The target was a DUF4259 domain-containing protein from Actinomycetota.

Target sequence: MSDWNPKDPEALTTRYDLADWSVDDRADVAAALADAEIAHSWDGSELLVAQDTEQVVDAILDEIEDELDNHEDGDDESGEDNITEYELDEWSEGERKQLCDMLDNLDIGYRWDGTMLLVPIGVEAIVDSCLDSIDSRGVTFVDDNN

Starting antibody Fv, numbered sequentially along each chain: VH: QVQLQESGPGLVKPSETLSLTCTVSGFSISDNAWHWVRQAPGKGLEWLGVIFVGYPLIYNTPFTSRLTISVDTSKNQFSLKLSSVTAADTAVYYCARGSNSQSAHWGQGTLVTVSS VL: EIVLTQSPDFQSVTPKEKVTITCRASQSVLDFLHWYQQKPDQSPKLLIKHASELLSGIPSRFSGSGSGTDFTLTINSLEAEDAATYYCQQNYSLLRTFGQGTKLEIK

The two are predicted to dock like this:
Amino acid sequence: MSDWNPKDPEALTTRYDLADWSVDDRADVAAALADAEIAHSWDGSELLVAQDTEQVVDAILDEIEDELDNHEDGDDESGEDNITEYELDEWSEGERKQLCDMLDNLDIGYRWDGTMLLVPIGVEAIVDSCLDSIDSRGVTFVDDNN
Amino acid sequence: QVQLQESGPGLVKPSETLSLTCTVSGFSISDNAWHWVRQAPGKGLEWLGVIFVGYPLIYNTPFTSRLTISVDTSKNQFSLKLSSVTAADTAVYYCARGSNSQSAHWGQGTLVTVSS
Amino acid sequence: EIVLTQSPDFQSVTPKEKVTITCRASQSVLDFLHWYQQKPDQSPKLLIKHASELLSGIPSRFSGSGSGTDFTLTINSLEAEDAATYYCQQNYSLLRTFGQGTKLEIK
Repeated sequence: MSDWNPKDPEALTTRYDLADWSVDDRADVAAALADAEIAHSWDGSELLVAQDTEQVVDAILDEIEDELDNHEDGDDESGEDNITEYELDEWSEGERKQLCDMLDNLDIGYRWDGTMLLVPIGVEAIVDSCLDSIDSRGVTFVDDNN
Repeated sequence: QVQLQESGPGLVKPSETLSLTCTVSGFSISDNAWHWVRQAPGKGLEWLGVIFVGYPLIYNTPFTSRLTISVDTSKNQFSLKLSSVTAADTAVYYCARGSNSQSAHWGQGTLVTVSS
Repeated sequence: EIVLTQSPDFQSVTPKEKVTITCRASQSVLDFLHWYQQKPDQSPKLLIKHASELLSGIPSRFSGSGSGTDFTLTINSLEAEDAATYYCQQNYSLLRTFGQGTKLEIK
């Protein structure tokens, strides 16, 4: 286990821009790093590693790059995330957890950004129903469900 | 352990209604999303729909006029009805439990043949 | 409808080789993409949830990566028991979809 944390603003991190590499080639990179037991993370098509592993990572990338016989660029379409945001900062942590439990049981994908709930566009009717269920029991209070 | 078991007739005549039941044990049906999925012989998986107890039903678009999914909480069962079947509806039918936080659970599947 | 396109459709592989299966979504599904294994005459079995989250009891030779539209399932050192059909599946949309499947056979 590495003590490197790419989310720590003081972490010494090296980034590699692999946006023009194919999905297959990026998978080859991930597999090679796993085989070498090098901790890594992805930020989209950018590869993040600890700075002190840079020399080894450079060698791995160079080897894979030397094997590339690239005659055609694939269609590189930037992802466009269609999400709806729900600001729930006035809810208690218990109420937000209750919502998560409901969404988890409904197999509905979501992510948190602090107290902001991020859901895919198109699930709003169900999410709204969940919010109403919690809110109708009392604005910020938990009660028994009938 | 959570277990799902499909049951129902293995043979259905064209133009009639295919009816299947999934019996759930080891878990309350009221707590999760419950899915029907089918697989035509030699083909891939096709999602049919999901039911959440107390929430709107969601069906795959081509099935919205033919498909009904329902729940019987007293028997811990949920059911599939597919009307106006043709030979194209011949498939293995699976029931499944969905959850973000837990492993998916699937029934063993039941073959339904649509034939005269 | 979110279409999931897998590649390759079929691959004959030798044990201990690395196998890579890709899944491309017709629009971003964030990381709400999951991988299933289905062996002959068996129900599908979930291997990886949320693109890269390996489920308990699944061998560590399986791994997943990707987000947005491009996803990869990797088997680092294939074993004979890995002969199966693999499907990607998304729950970003209420209208769930599966990829068409990738069949792996052992030679």

None of these binders was made or assayed, and all structures and outcomes are predictions.

## Candidate 1

Swapping L to S at light position 30 lowered predicted affinity. In CDR-L1, the leucine had rested against target I83, a hydrophobic contact that a small, polar serine would probably not sustain. The variant could not be placed reliably on the target.

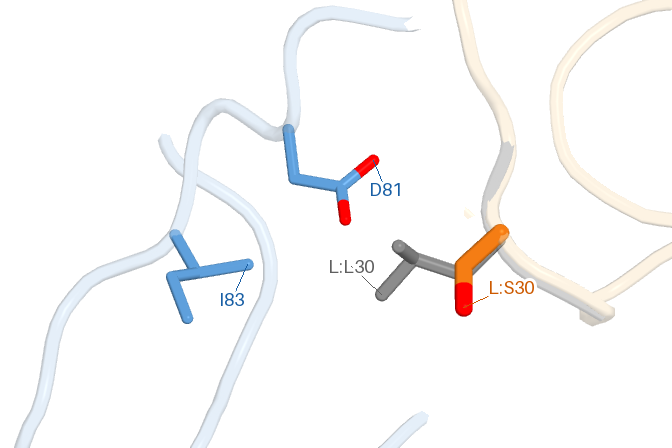
The L to S swap at light position 30 near target D81 and I83, with the old side chain gray, the new one orange and target residues blue. Throughout, dashed lines are the polar contacts of just the one model drawn; a bond that most other predictions lack is treated as absent in the text.

## Candidate 2

Together, S to R at heavy position 101 and F to T at light position 32 were predicted to be severely damaging. The serine had touched target D104, while the phenylalanine had covered target G109, Y110, R111 and P120. Losing that aromatic surface was a plausible cause, but the swaps were not separated and the new binding geometry was uncertain.

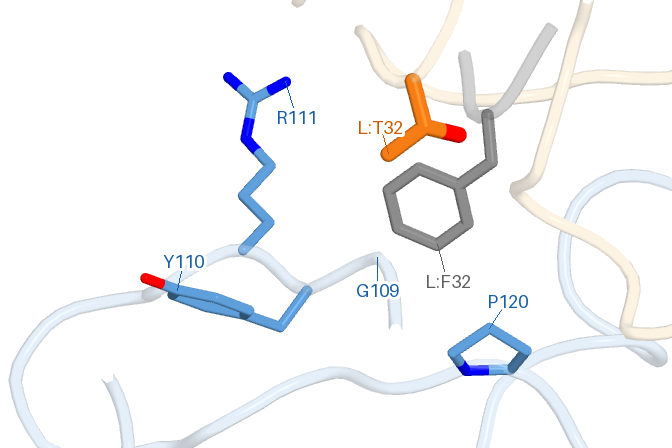
The F to T swap at light position 32, with target G109, Y110, R111 and P120.

## Candidate 3

With N to D at heavy position 32, the design ranked far lower. This CDR-H1 asparagine had only grazed target N105, and the variant gave no dependable complex. So faint a contact did not explain the loss.

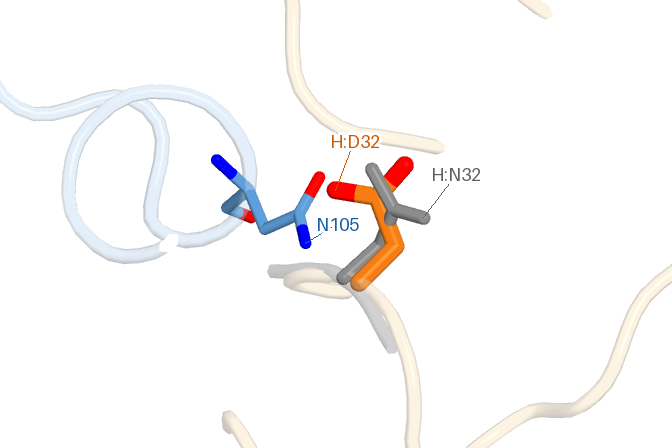
The N to D swap at heavy position 32, beside target N105.

## Candidate 4

The swap of Y to W at light position 92 was predicted to be advantageous, and this candidate became the parent for subsequent swaps. Like tyrosine, the CDR-L3 tryptophan hydrogen-bonded to the target N82 backbone and touched P120, but it also reached target G109, Y110 and V119. The binder shifted, giving heavy H35 a hydrogen bond to target D107, while light N91 lost its bond to that residue's backbone and light F32 left target P120. The indole's broader coverage probably outweighed these losses.

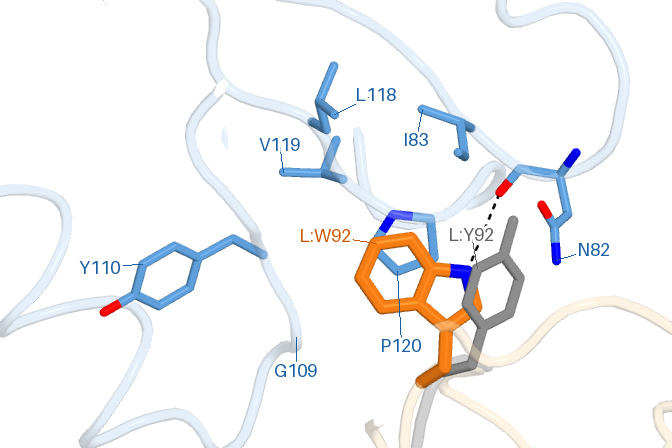
The Y to W swap at light position 92, among target N82, I83, G109, Y110 and L118 to P120.

## Candidate 5

Changing S to L at heavy position 99 gave lower predicted affinity than the parent. The serine's hydrogen bond to the target D104 backbone gave way to one from the leucine backbone to target D107. Heavy N100 and S101 also lost contacts with D104, suggesting that the bulkier residue displaced CDR-H3.

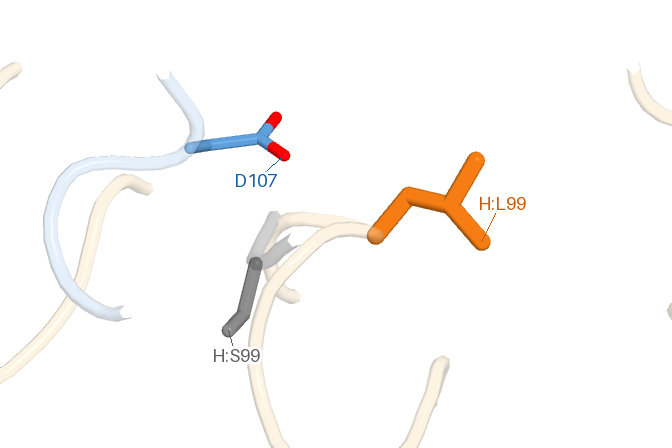
The S to L swap at heavy position 99, beside target D107.

## Candidate 6

A candidate carrying N to R at heavy position 100 ranked lower. Asparagine had lain against target D107 and bonded to the backbones of D104 and I108. Arginine still touched target D104 and bonded to N105, but gave up those other interactions, perhaps because it was too long to sit so close to the target's main chain.

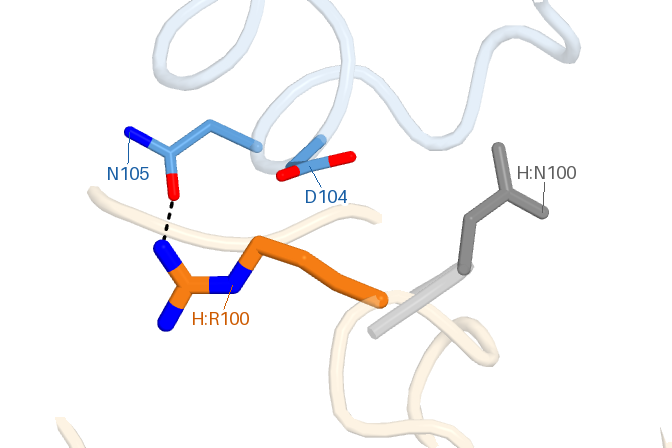
The N to R swap at heavy position 100, with target D104 and N105.

## Candidate 7

The pairing of S to K at heavy position 101 with L to R at light position 30 was predicted to be tolerated, ranking about level with the parent, which was retained. Lysine formed salt bridges with target D101 and D104 but approached the like charge of target K97. Arginine only brushed target I83, whereas leucine had leaned on target R111 in this parent. Gains and losses may have cancelled.

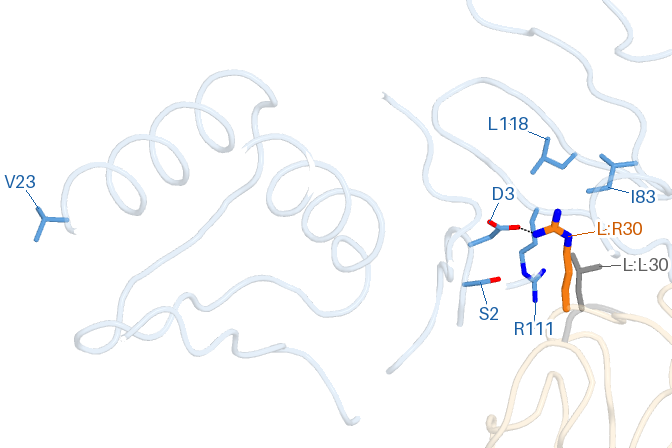
The L to R swap at light position 30, with target residues including I83, R111 and L118.

## Candidate 8

Predicted affinity was higher after swapping I to T at heavy position 58, and the swap was carried forward. Neither residue at this CDR-H2 site made lasting contact with the target. The binder moved and light W92 lost its bond to the target N82 backbone, so the contacts left the gain unexplained.

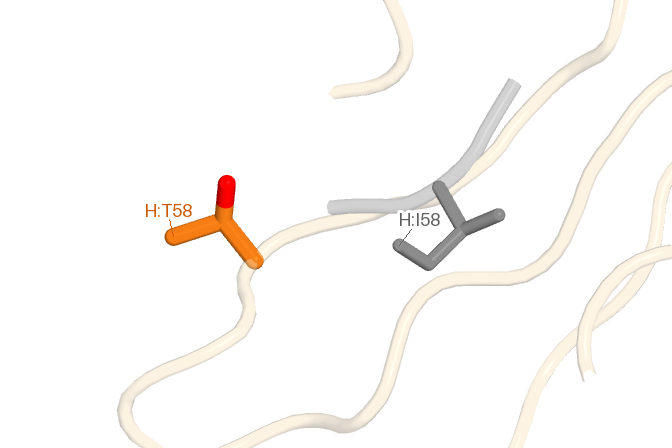
The I to T swap at heavy position 58, with no target residue near enough to draw.

## Candidate 9

Exchanging W to N at light position 92 was predicted to be strongly damaging. Tryptophan had spread over target G109, Y110, V119 and P120, whereas asparagine merely skimmed N82, P120 and I121. New contacts elsewhere, including a salt bridge from light E53 to target K7, apparently could not replace the large ring.

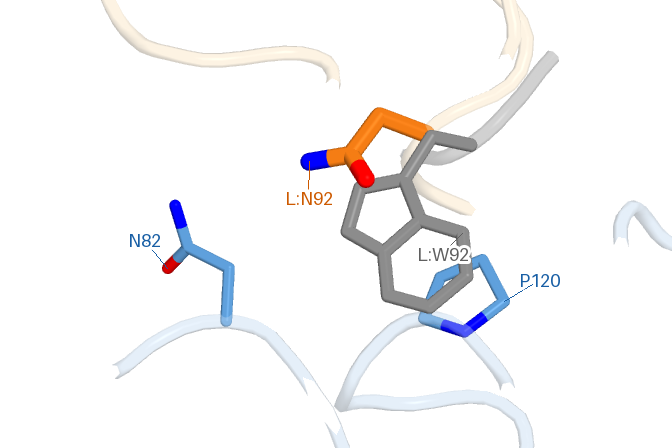
The W to N swap at light position 92, with target N82 and P120.

## Candidate 10

Combining G to D at heavy position 98 with R to K at light position 96 produced a design that ranked far lower. Arginine had held target D107 through a salt bridge and a hydrogen bond to its backbone, but lysine scarcely reached it. Heavy D98 bonded to D107 through its own backbone, yet also brought a negative charge near that acidic residue. Either swap could have been responsible.

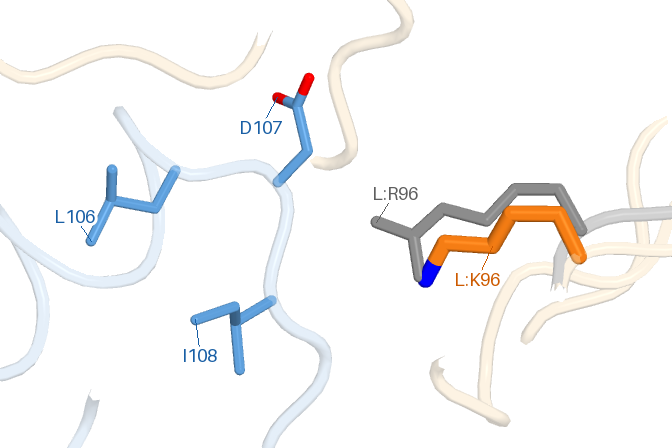
The R to K swap at light position 96, with target L106, D107 and I108.

## Candidate 11

The A to T swap at heavy position 33 lowered predicted affinity. Threonine kept the contact with target L106 and added D107, but alanine's main-chain hydrogen bond with target N105 disappeared, as did CDR-H3 bonds to the target D104 backbone. A branched side chain may have prevented the backbones from approaching closely.

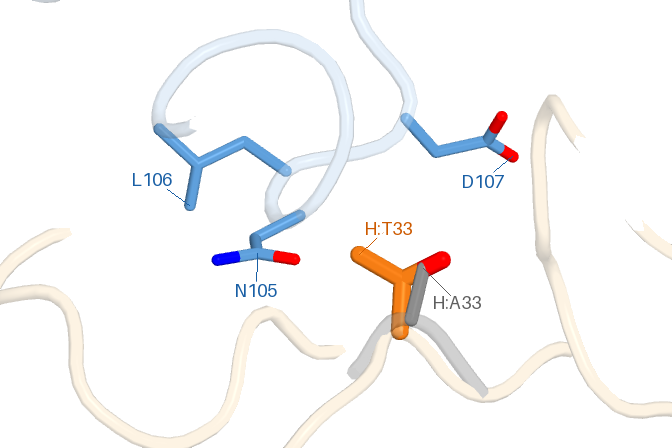
The A to T swap at heavy position 33, with target N105, L106 and D107.

## Candidate 12

With S to A at heavy position 99 and N to G at light position 91, the candidate ranked higher and became the parent. The serine's hydrogen bond to the target D104 backbone and the asparagine's to target D107 were both lost, and the replacements hardly met the target. Heavy N100, however, moved from target D104 and I108 to form new hydrogen bonds with D107. Smaller residues may have allowed this rearrangement, although neither swap was assessed alone.

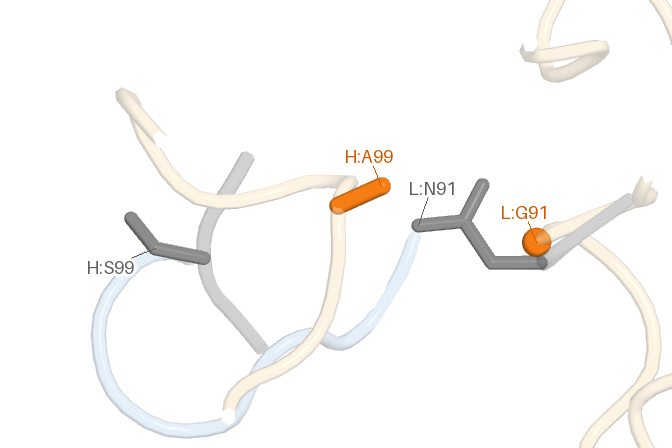
The S to A swap at heavy position 99 and N to G at light position 91, with no target residue near enough to draw.

## Candidate 13

Predicted affinity was far lower with A to I at heavy position 33 and W to I at light position 92. Alanine had bonded to target N105 through its backbone, and tryptophan had bonded to the target N82 backbone while covering I83, G109, Y110, V119 and P120. No trustworthy arrangement emerged for the variant. Earlier results at both positions suggested that each swap could have contributed.

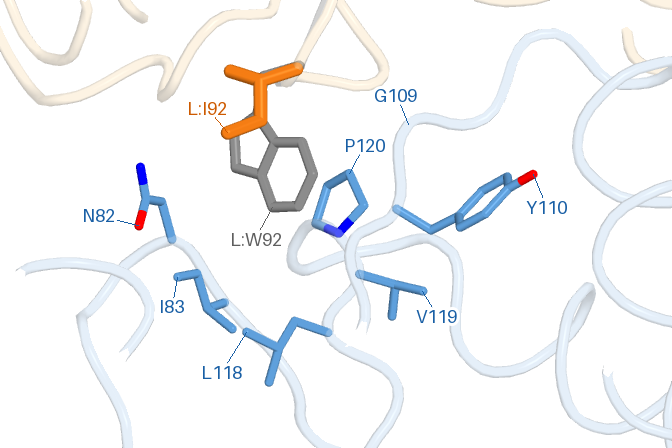
The W to I swap at light position 92, among target N82, I83, G109, Y110 and L118 to P120.

## Candidate 14

Two light-chain swaps, L to Q at position 94 and R to K at position 96, were jointly predicted to be very damaging. Glutamine touched target V123 where leucine had touched G122. Lysine preserved the hydrogen bond to the target D107 backbone but lost the salt bridge, and heavy N100 lost its bond to that backbone. As in candidate 10, this pointed to a role for arginine's guanidinium group without isolating it.

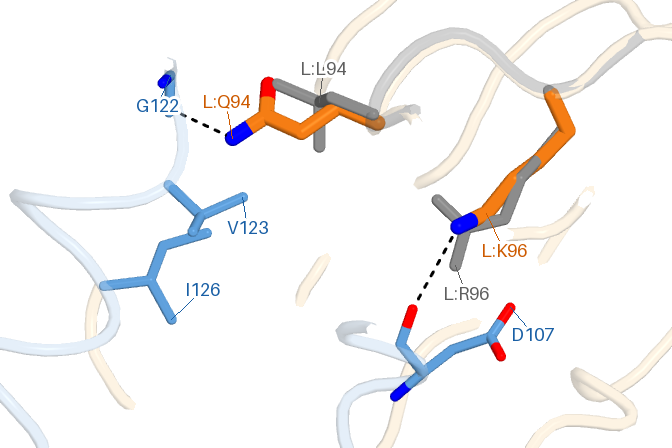
The light-chain swaps L to Q at position 94 and R to K at position 96, with target D107, G122, V123 and I126.

## Candidate 15

Reverting W to Y at light position 92 left the design ranked far lower than the parent. Tyrosine kept the bond to the target N82 backbone and the contact with P120, but did not reach target I83, G109, Y110 or V119. An aromatic ring alone therefore seemed insufficient, and the larger indole appeared to suit this patch better.

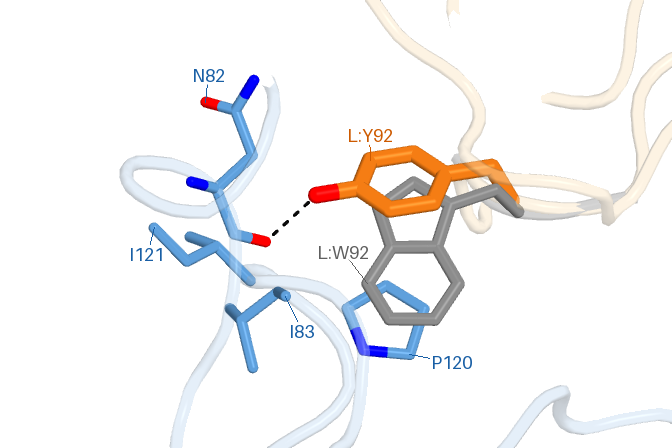
The W to Y swap at light position 92, with target N82, I83, P120 and I121.

## Candidate 16

Swapping F to L at light position 32 was predicted to be damaging. Leucine stayed against target G109 and R111 but lost Y110, and light S28 lost its backbone bond to target N82. A flat ring probably matched this surface better than a branched aliphatic group.

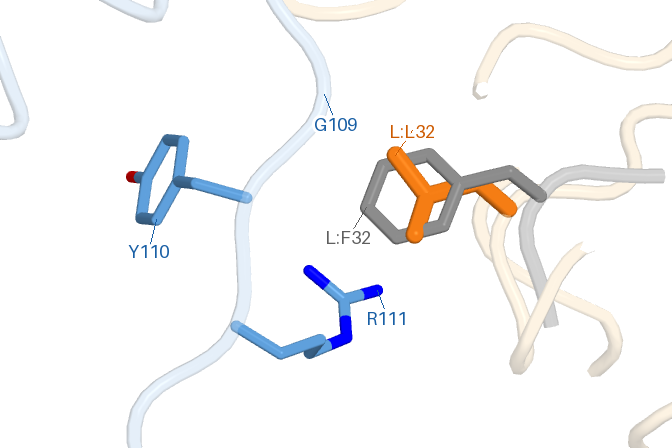
The F to L swap at light position 32, with target G109, Y110 and R111.

## Candidate 17

After L to P at heavy position 57 and D to E at light position 31, predicted affinity was essentially unchanged, and the parent was kept. Proline gave up leucine's contact with target I126, while glutamate preserved the salt bridge to target R111. Heavy Y55 gained a hydrogen bond to target S129 but left C130. The conserved charge and the new bond may have helped the interface absorb the losses.

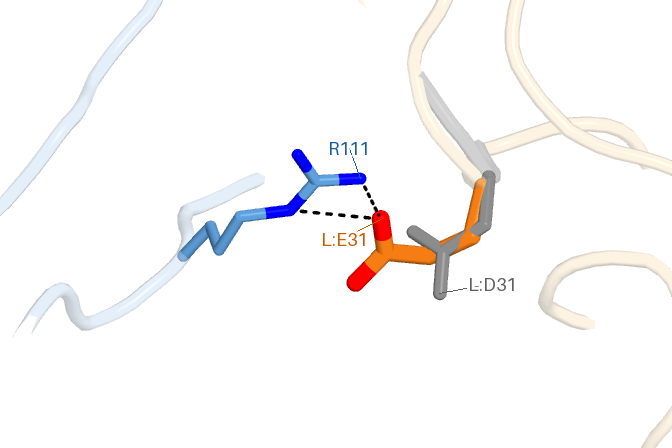
The D to E swap at light position 31, beside target R111.

## The resulting design

Candidate 12 was the best overall and ranked far higher than the start. It carried Y to W at light position 92, N to G at light position 91, I to T at heavy position 58 and S to A at heavy position 99.

Final sequence: VH: QVQLQESGPGLVKPSETLSLTCTVSGFSISDNAWHWVRQAPGKGLEWLGVIFVGYPLTYNTPFTSRLTISVDTSKNQFSLKLSSVTAADTAVYYCARGANSQSAHWGQGTLVTVSS VL: EIVLTQSPDFQSVTPKEKVTITCRASQSVLDFLHWYQQKPDQSPKLLIKHASELLSGIPSRFSGSGSGTDFTLTINSLEAEDAATYYCQQGWSLLRTFGQGTKLEIK

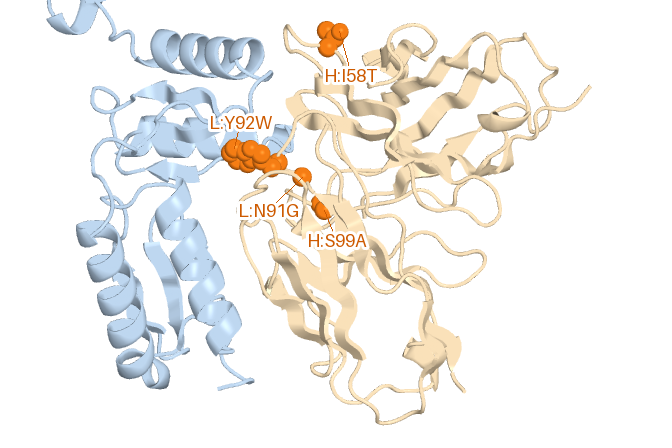
The whole final complex, with the target pale blue, the binder pale orange and side chains that differ from the start as orange spheres.

The predictions favored a binder that surrounded the target's loop residue D107 with polar partners: arginine at light 96, histidine at heavy 35, asparagine at heavy 100 and the CDR-H3 backbone. Aromatic residues flanked this centre. Tryptophan at light 92, the best-supported preference, covered the patch around target Y110 and P120, with phenylalanine favored at light 32. Heavy F52 and Y55, which were never varied, lay against the helical target residues L106 and I126. Either acidic residue at light 31 could pair with target R111.

Small residues were favored at heavy 33 and, as a pair, at heavy 99 and light 91, while threonine was preferred at heavy 58 for no evident structural reason. The predictions argued against smaller side chains at light 32 or 92, added bulk at heavy 33, 99 or 100, aspartate at heavy 32, serine at light 30 and, less certainly, lysine in place of light R96.